Mutations in a minibinder against a Paenibacillaceae thioredoxin

A tryptophan on one of the target's helices is the most distinctive residue of this site, offering a broad aromatic face beside an exposed strand. The target is thioredoxin from Paenibacillaceae (the sequence may be one domain of it), and the binder is a helical protein of 72 residues. All structures and effects on binding described here come from computation, and none from laboratory measurement.

Target sequence: MKLFKVLLLLIVSLTAGCSTPSKGEVLDYLSSDSNNRYLIHLFYEGSPGQLDDELNVFWNSNKEYLEIIQGIQLYDVDVESNQDKAEAIGIENFPCFIVMNDEKIVLKTTELSEVQAFFAQLIP

Starting binder sequence: MTDDEFFAEMSRELFRAMANTDEPPEEAERKYERLKQRLAAQAKLIGDEERIARLELLLNDLQFAIRKRRRQ

Modelled complex:
Amino acid sequence: MKLFKVLLLLIVSLTAGCSTPSKGEVLDYLSSDSNNRYLIHLFYEGSPGQLDDELNVFWNSNKEYLEIIQGIQLYDVDVESNQDKAEAIGIENFPCFIVMNDEKIVLKTTELSEVQAFFAQLIP
Amino acid sequence: MTDDEFFAEMSRELFRAMANTDEPPEEAERKYERLKQRLAAQAKLIGDEERIARLELLLNDLQFAIRKRRRQ
Repeated sequence: MKLFKVLLLLIVSLTAGCSTPSKGEVLDYLSSDSNNRYLIHLFYEGSPGQLDDELNVFWNSNKEYLEIIQGIQLYDVDVESNQDKAEAIGIENFPCFIVMNDEKIVLKTTELSEVQAFFAQLIP
Repeated sequence: MTDDEFFAEMSRELFRAMANTDEPPEEAERKYERLKQRLAAQAKLIGDEERIARLELLLNDLQFAIRKRRRQ
């Protein structure tokens, strides 16, 4: 094998391990599976505090939330790949909630109460 | 264990498995398989078809989350 081809293979291997996701790739990763169901993504520094328990209580507070909330996912931004996701979609303050349907961010907020209000207005 | 306690425990375990995005996919898959087996066994004994169907939906949603994590 020519030295040039070995060198190119090494470069590709190194860059593949260090790639930063685009905004579009992150939105696809965060998307739900339908326009009628939502994912709640919480990006946090250090510890989520009581927010993980509060989100679980909220999700179970009404059976209709179990139908329209597809899931709740937490991202420790001290993990590099999670920080890269946060940067790609413009999160600058933590903790931050991102509510996603299958296409787009429908709510971005630092306040759990705003997430709760968003879902409360969606059910009868 | 009552039916209500079973559903609450299953929902909590599914929540935690879905919420933990930093868990290796192999560990999440093992939790998925264990929870799936547990639901299948208990579904034979429980007459609450609606709540069983909801847990089955949550299992599918966990599997969706695991597949997304493997893709990145």

The tryptophan is target W59. The binder's first helix and the following loop lie against it and the strand around target I72 and L74, while its third helix runs from W59 toward target D28 and Y29. Mutated positions always belong to the binder. Each variant is compared with the working design, initially the starting sequence, and its mutations are dropped unless stated otherwise.

The first variant combines F to H at position 64 with R to Q at position 69. F64 rests against target D33, and R69 hydrogen-bonds to target Q73. There is reason to expect that the pair makes binding much weaker. H64 only grazes D33, Q69 no longer bonds to Q73, and binder K68 loses its bond to the target S31 side chain. Either mutation could be responsible.

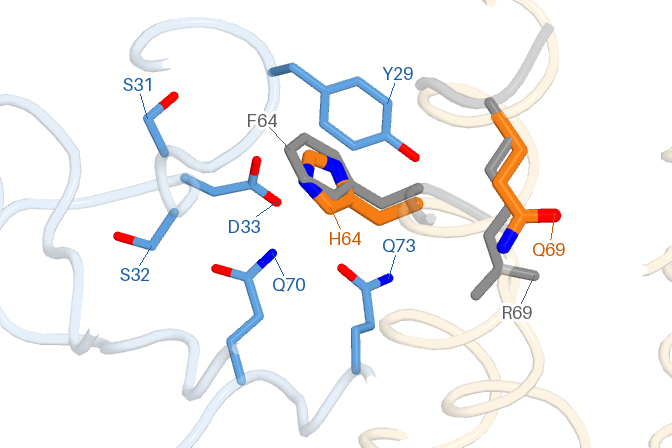
F to H at position 64 and R to Q at position 69 near target Y29, D33 and Q73, with old side chains gray, new ones orange and target residues blue. Here and below, any dashes link polar atoms that lie close in one sampled model; a bond that most other predictions lack is treated as absent in the text.

Next, L to W at position 57 accompanies L to I at position 58. L57 has no consistent target contact, whereas L58 lies on target W59. In the prediction, this variant performs far worse than the working design. It finds no reliable placement on the target. Added bulk at 57 or a β-branched side chain beside W59 might disturb the fit.

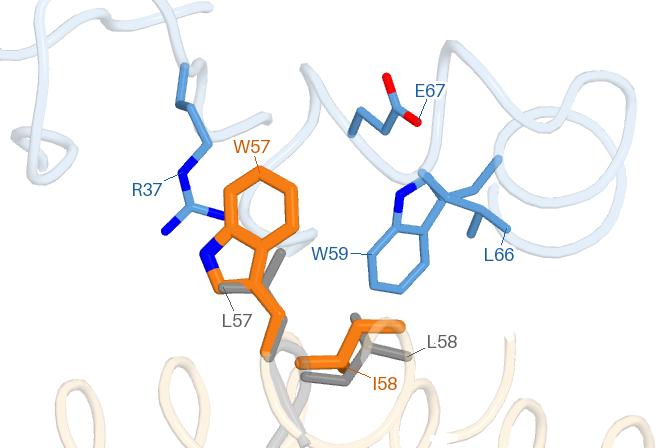
L to W at position 57 and L to I at position 58, overlaid on the earlier pose near target W59 and L66.

A to L at position 19 alters a residue whose backbone hydrogen-bonds to that of target L74. In our computational screen, it is predicted to weaken binding greatly. No convincing complex emerges. Backbone pairing requires close approach, which probably leaves too little room for leucine.

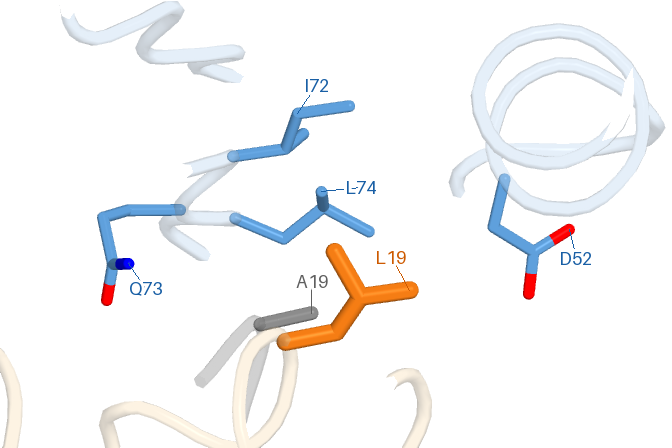
A to L at position 19, with target I72, Q73 and L74.

R to Y at position 54 replaces a side chain that only brushes target K63. In terms of predicted binding, it is a large step backward. The variant has no well-defined pose, and the slight original contact does not explain why.

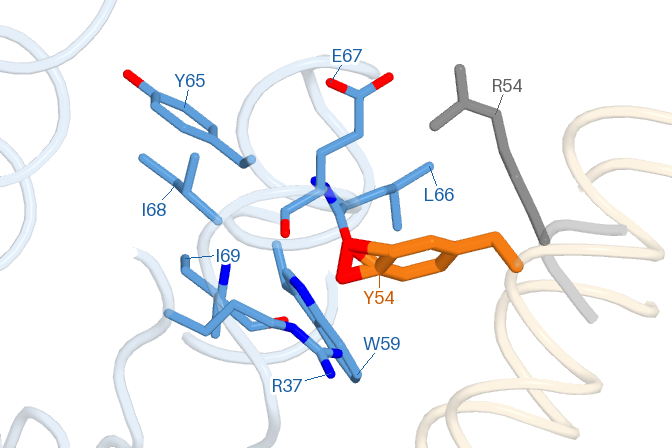
R to Y at position 54, with target W59, Y65 and L66.

F to L at position 15 removes a ring that sits against target N56, W59 and I72. The mutation is expected to make binding much weaker. The binder's placement becomes uncertain, suggesting that leucine, although hydrophobic, cannot cover this surface as a flat aromatic ring does.

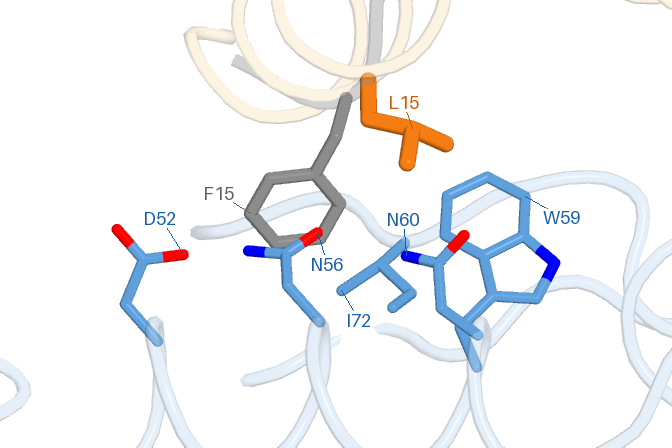
F to L at position 15, with target N56, W59 and I72.

K to R at position 68 changes a lysine that hydrogen-bonds to the backbone of target D28 and S31 and to the S31 side chain, while lying along Y29. As modelled, this variant performs far worse than the working design. R68 still lies on Y29 but bonds to its backbone instead, and binder S11 gains a bond to target N60. Charge alone seems insufficient: lysine's compact amino group probably fits among the target's oxygens better than a broad guanidinium.

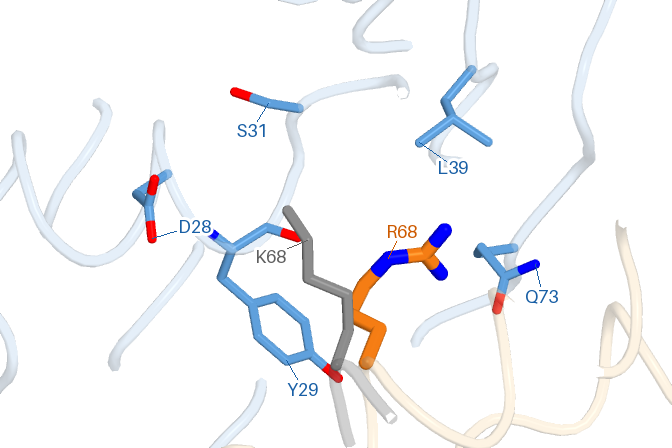
K to R at position 68, with target D28, Y29 and S31.

D to V at position 61 is paired with A to I at position 65. D61 forms a salt bridge with target R37 and contacts Q70, close to the like-charged D33; A65 scarcely reaches target Q73. The pair is predicted to weaken binding sharply. No dependable pose results. Valine cannot form the salt bridge, and both new residues are β-branched, which helices tolerate less well, but the effects cannot be separated.

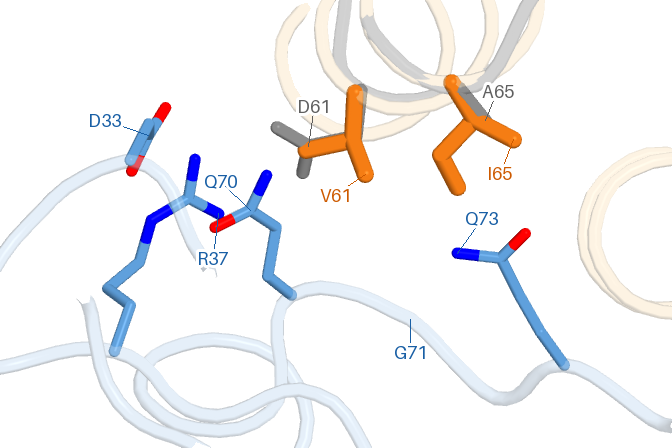
D to V at position 61 and A to I at position 65, overlaid on the earlier pose near target R37, Q70 and Q73.

Another variant joins D to A at position 22 with Q to R at position 72. D22 hydrogen-bonds to target N82, while Q72 rests on target Y29 and bonds to K85. For predicted binding, this is a step backward. A22 loses contact, R72 only skims Y29, and binder R69 no longer bonds to target Q73. Polar contacts thus disappear at both mutated positions, and either loss may matter.

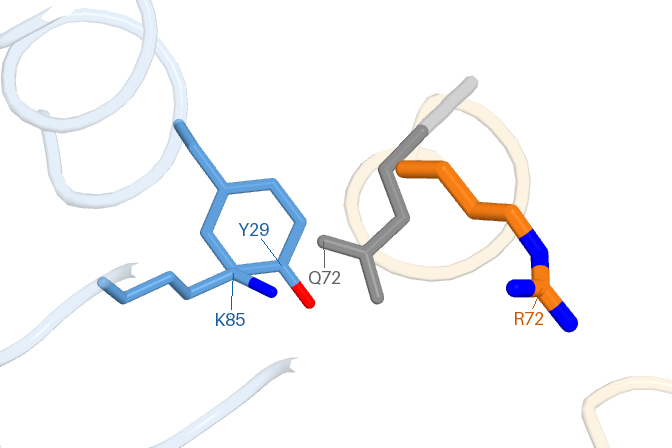
Q to R at position 72, with target Y29 and K85.

Q to R at position 72 is then made alone, again replacing the partner of target Y29 and K85. There is reason to expect weaker binding. R72 bonds to target S81 but brings a positive charge near K85, so repulsion and the lost glutamine contacts are likely causes. This mutation could account for the preceding result, leaving the role of binder D22 open.

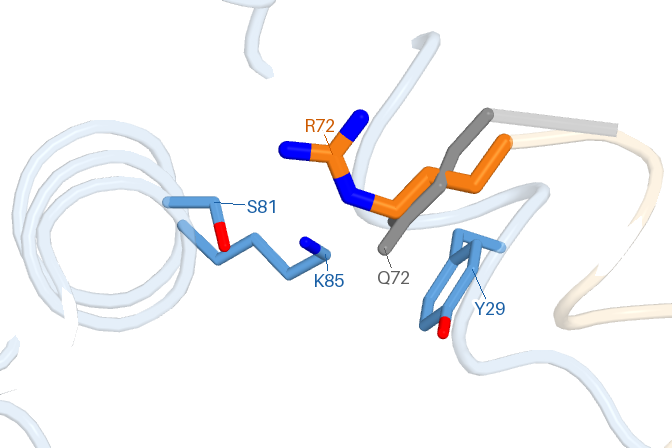
Q to R at position 72, with target Y29, S81 and K85.

A to L at position 65 enlarges the residue that barely reaches target Q73. In the prediction, this variant performs far better than the working design. L65 nestles against target L39 and Q73, apparently filling nonpolar space that alanine leaves empty. Binder D61 gains a hydrogen bond to target Q70 and binder F64 meets target S32, although binder K68 lifts away from target Y29. The working design now includes L65.

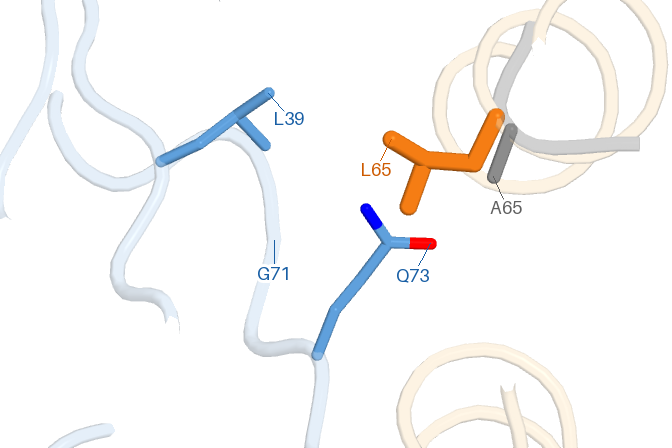
A to L at position 65, with target L39, G71 and Q73.

K to Y at position 68 replaces the amino group that bonds to target D28 and S31. Our screen predicts that it weakens binding severely. No reliable pose is found. Tyrosine's hydroxyl can donate a hydrogen bond, but on a rigid, uncharged ring it presumably cannot stand in for lysine.

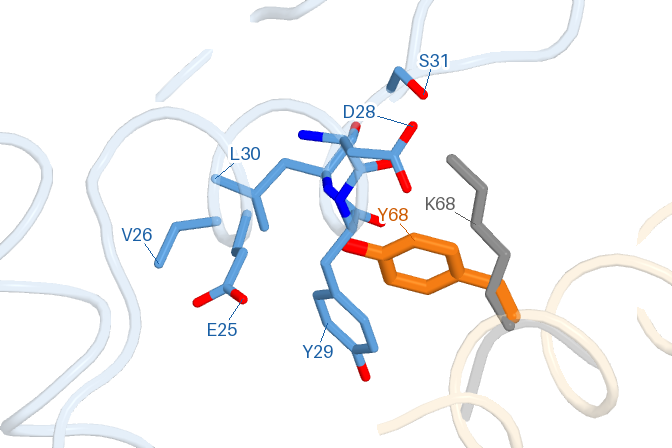
K to Y at position 68, overlaid on the earlier pose near target D28, Y29 and S31.

K to F at position 68 exchanges the same partner of target D28 and S31 for a nonpolar ring. In terms of modelled binding, it is a major step backward. The placement is again unresolved. Phenylalanine offers the target's oxygens no donor, and the arginine, tyrosine and phenylalanine results together suggest a specific need for lysine.

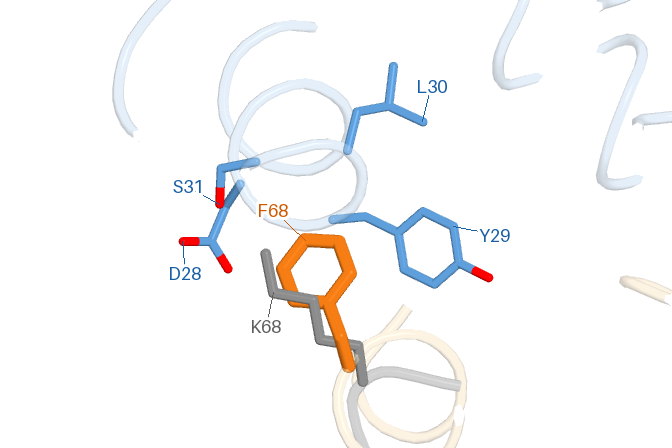
K to F at position 68, overlaid on the earlier pose near target D28, Y29 and S31.

L to Y at position 65 changes the residue seated against target L39 and Q73. It is expected to make binding much weaker. Y65 keeps those contacts, but binder D61 loses its bond to target Q70, and binder F64 leaves target S32 and Q70. Binder K68 gains contact with target Y29. The ring is probably too large for the space and shifts the neighboring helix turns.

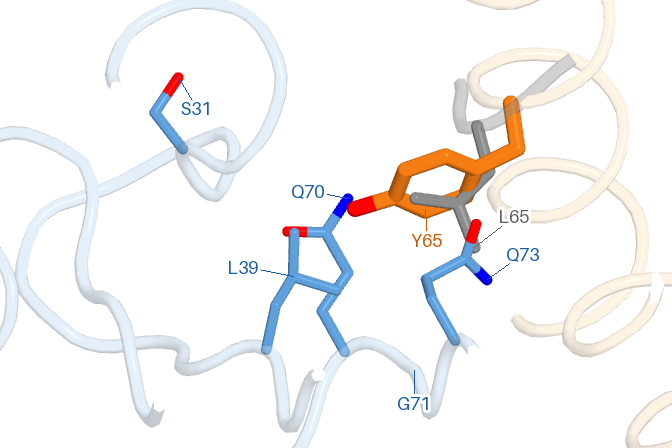
L to Y at position 65, with target L39, Q70 and Q73.

A to M at position 19 comes with L to F at position 57. In the working design, A19 pairs with the backbone of target I72 and L74, and L57 makes no lasting contact. This variant is computed to perform far worse than the working design. It has no credible pose. Crowding at 19 would agree with the earlier leucine result, though F57 may also contribute.

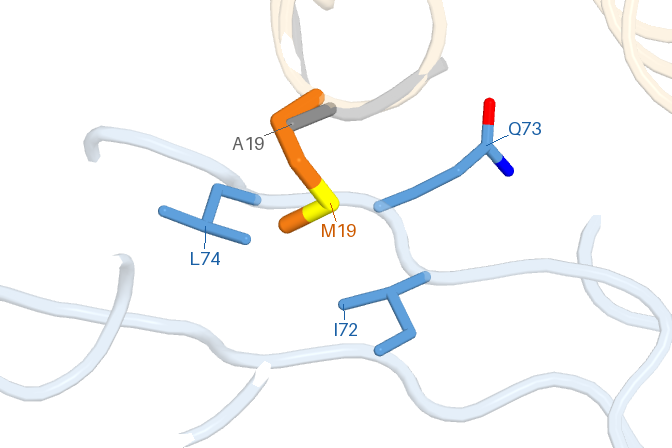
A to M at position 19, overlaid on the earlier pose near target I72, Q73 and L74.

F to I at position 64 is combined with Q to E at position 72. F64 covers target S32, D33 and Q70, and Q72 contacts target Y29 and K85. The combination is predicted to weaken binding. E72 stays on Y29 and forms a salt bridge with K85, but I64 only grazes D33 and Q70, and binder D61 loses its bond to Q70. Binder F15 and K68 gain contacts with target L55 and Y29, respectively. Losing the ring plausibly outweighs these gains, but neither mutation is isolated.

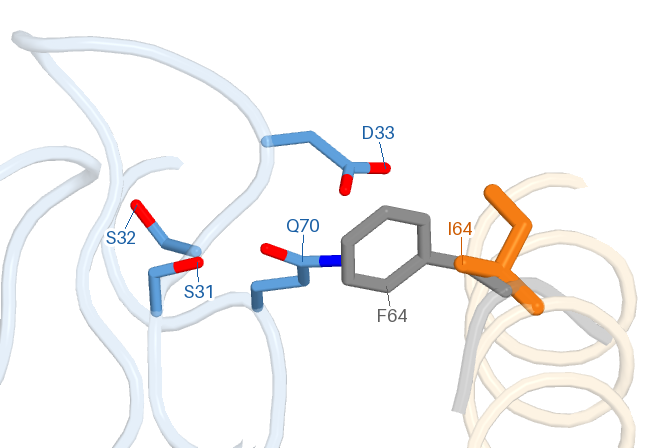
F to I at position 64, with target S32, D33 and Q70.

L to S at position 57 shrinks a side chain with no regular target partner. In terms of predicted binding, it is neither a gain nor a loss. The binder takes a different pose, however, with S57 lightly touching target Y29, V79, S81 and N82. The result therefore says little about serine in the original arrangement, and L57 stays.

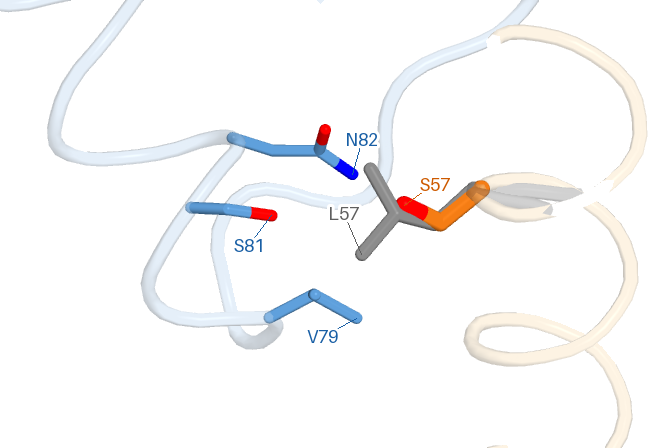
L to S at position 57, with the old binder overlaid on the new pose near target V79, S81 and N82.

F to N at position 15 accompanies R to Y at position 69. F15 lies against target D52, N56, W59 and I72, and R69 bonds to target Q73. There is reason to expect much weaker binding. No trustworthy placement is obtained. Losing the ring at 15 is a plausible cause, given the leucine result there, but Y69 may share the responsibility.

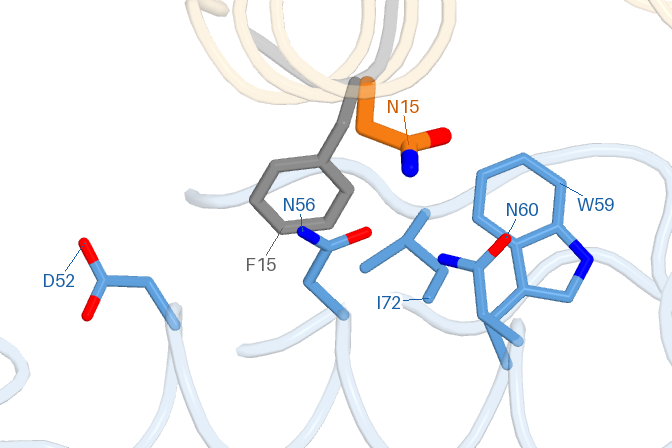
F to N at position 15, overlaid on the earlier pose near target N56, W59 and I72.

F to Y at position 15 accompanies L to R at position 58. Both original residues lie on target W59, and F15 also meets D52, N56 and I72. As modelled, this variant performs better than the working design. Y15 stays against N56, W59 and I72 and hydrogen-bonds to the side chain and backbone of D52. R58 remains on W59, and binder K68 regains contact with target Y29. The added hydroxyl may help, as may arginine's affinity for aromatic faces, so neither can take sole credit. Both mutations enter the working design.

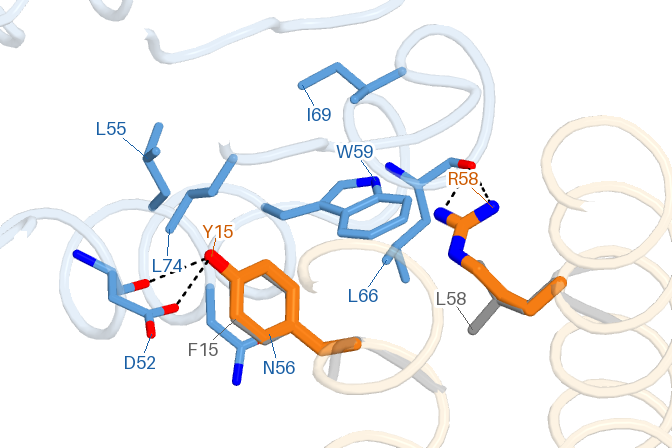
F to Y at position 15 and L to R at position 58, with target D52, N56 and W59.

R to F at position 69 replaces the hydrogen-bond donor to target Q73. In our screen, it is predicted to weaken binding. F69 rests on target Y29 and Q73, and binder Y15 gains contact with target L55, but binder F64 leaves target S32 and binder Q72 loses its bond to target K85. The new packing apparently does not repay the lost polar contacts.

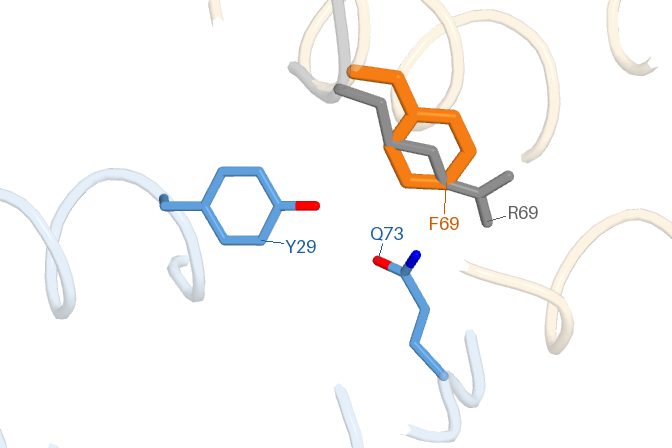
R to F at position 69, with target Y29 and Q73.

The best design overall carries F to Y at position 15, L to R at position 58 and A to L at position 65. It is predicted to bind far better than the starting design, and its interface is modelled with confidence.

Final binder sequence: MTDDEFFAEMSRELYRAMANTDEPPEEAERKYERLKQRLAAQAKLIGDEERIARLELRLNDLQFLIRKRRRQ

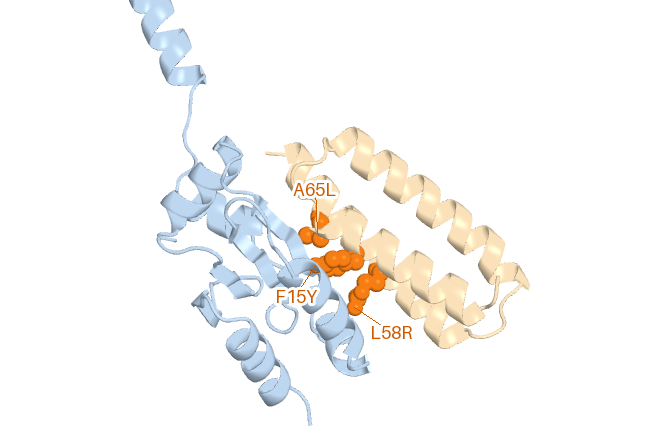
The final complex, with the target pale blue, the binder pale orange and side chains that differ from the start as orange spheres.

Against this target, the predictions favor an aromatic ring at binder position 15, lying on target W59 and I72, and a small residue at 19, where the backbones pair. Tyrosine at 15, reaching target D52, and arginine at 58, on W59, are favored as a pair. Position 65 needs a medium-sized hydrophobic side chain against target L39 and Q73, with leucine preferred over both alanine and tyrosine. Position 68 needs lysine for the oxygens of target D28 and S31.

Around these positions, the predictions favor keeping binder R69 for target Q73 and binder Q72 for target Y29 and K85. Binder D61, paired with target R37, and binder F64, over target S32 and D33, also appear worth keeping, although each is changed only alongside another mutation. The changes to avoid are added bulk at 19, loss of the ring at 15, replacement of the lysine at 68, a positive charge beside target K85, and aromatic side chains at 54, 65 or 69.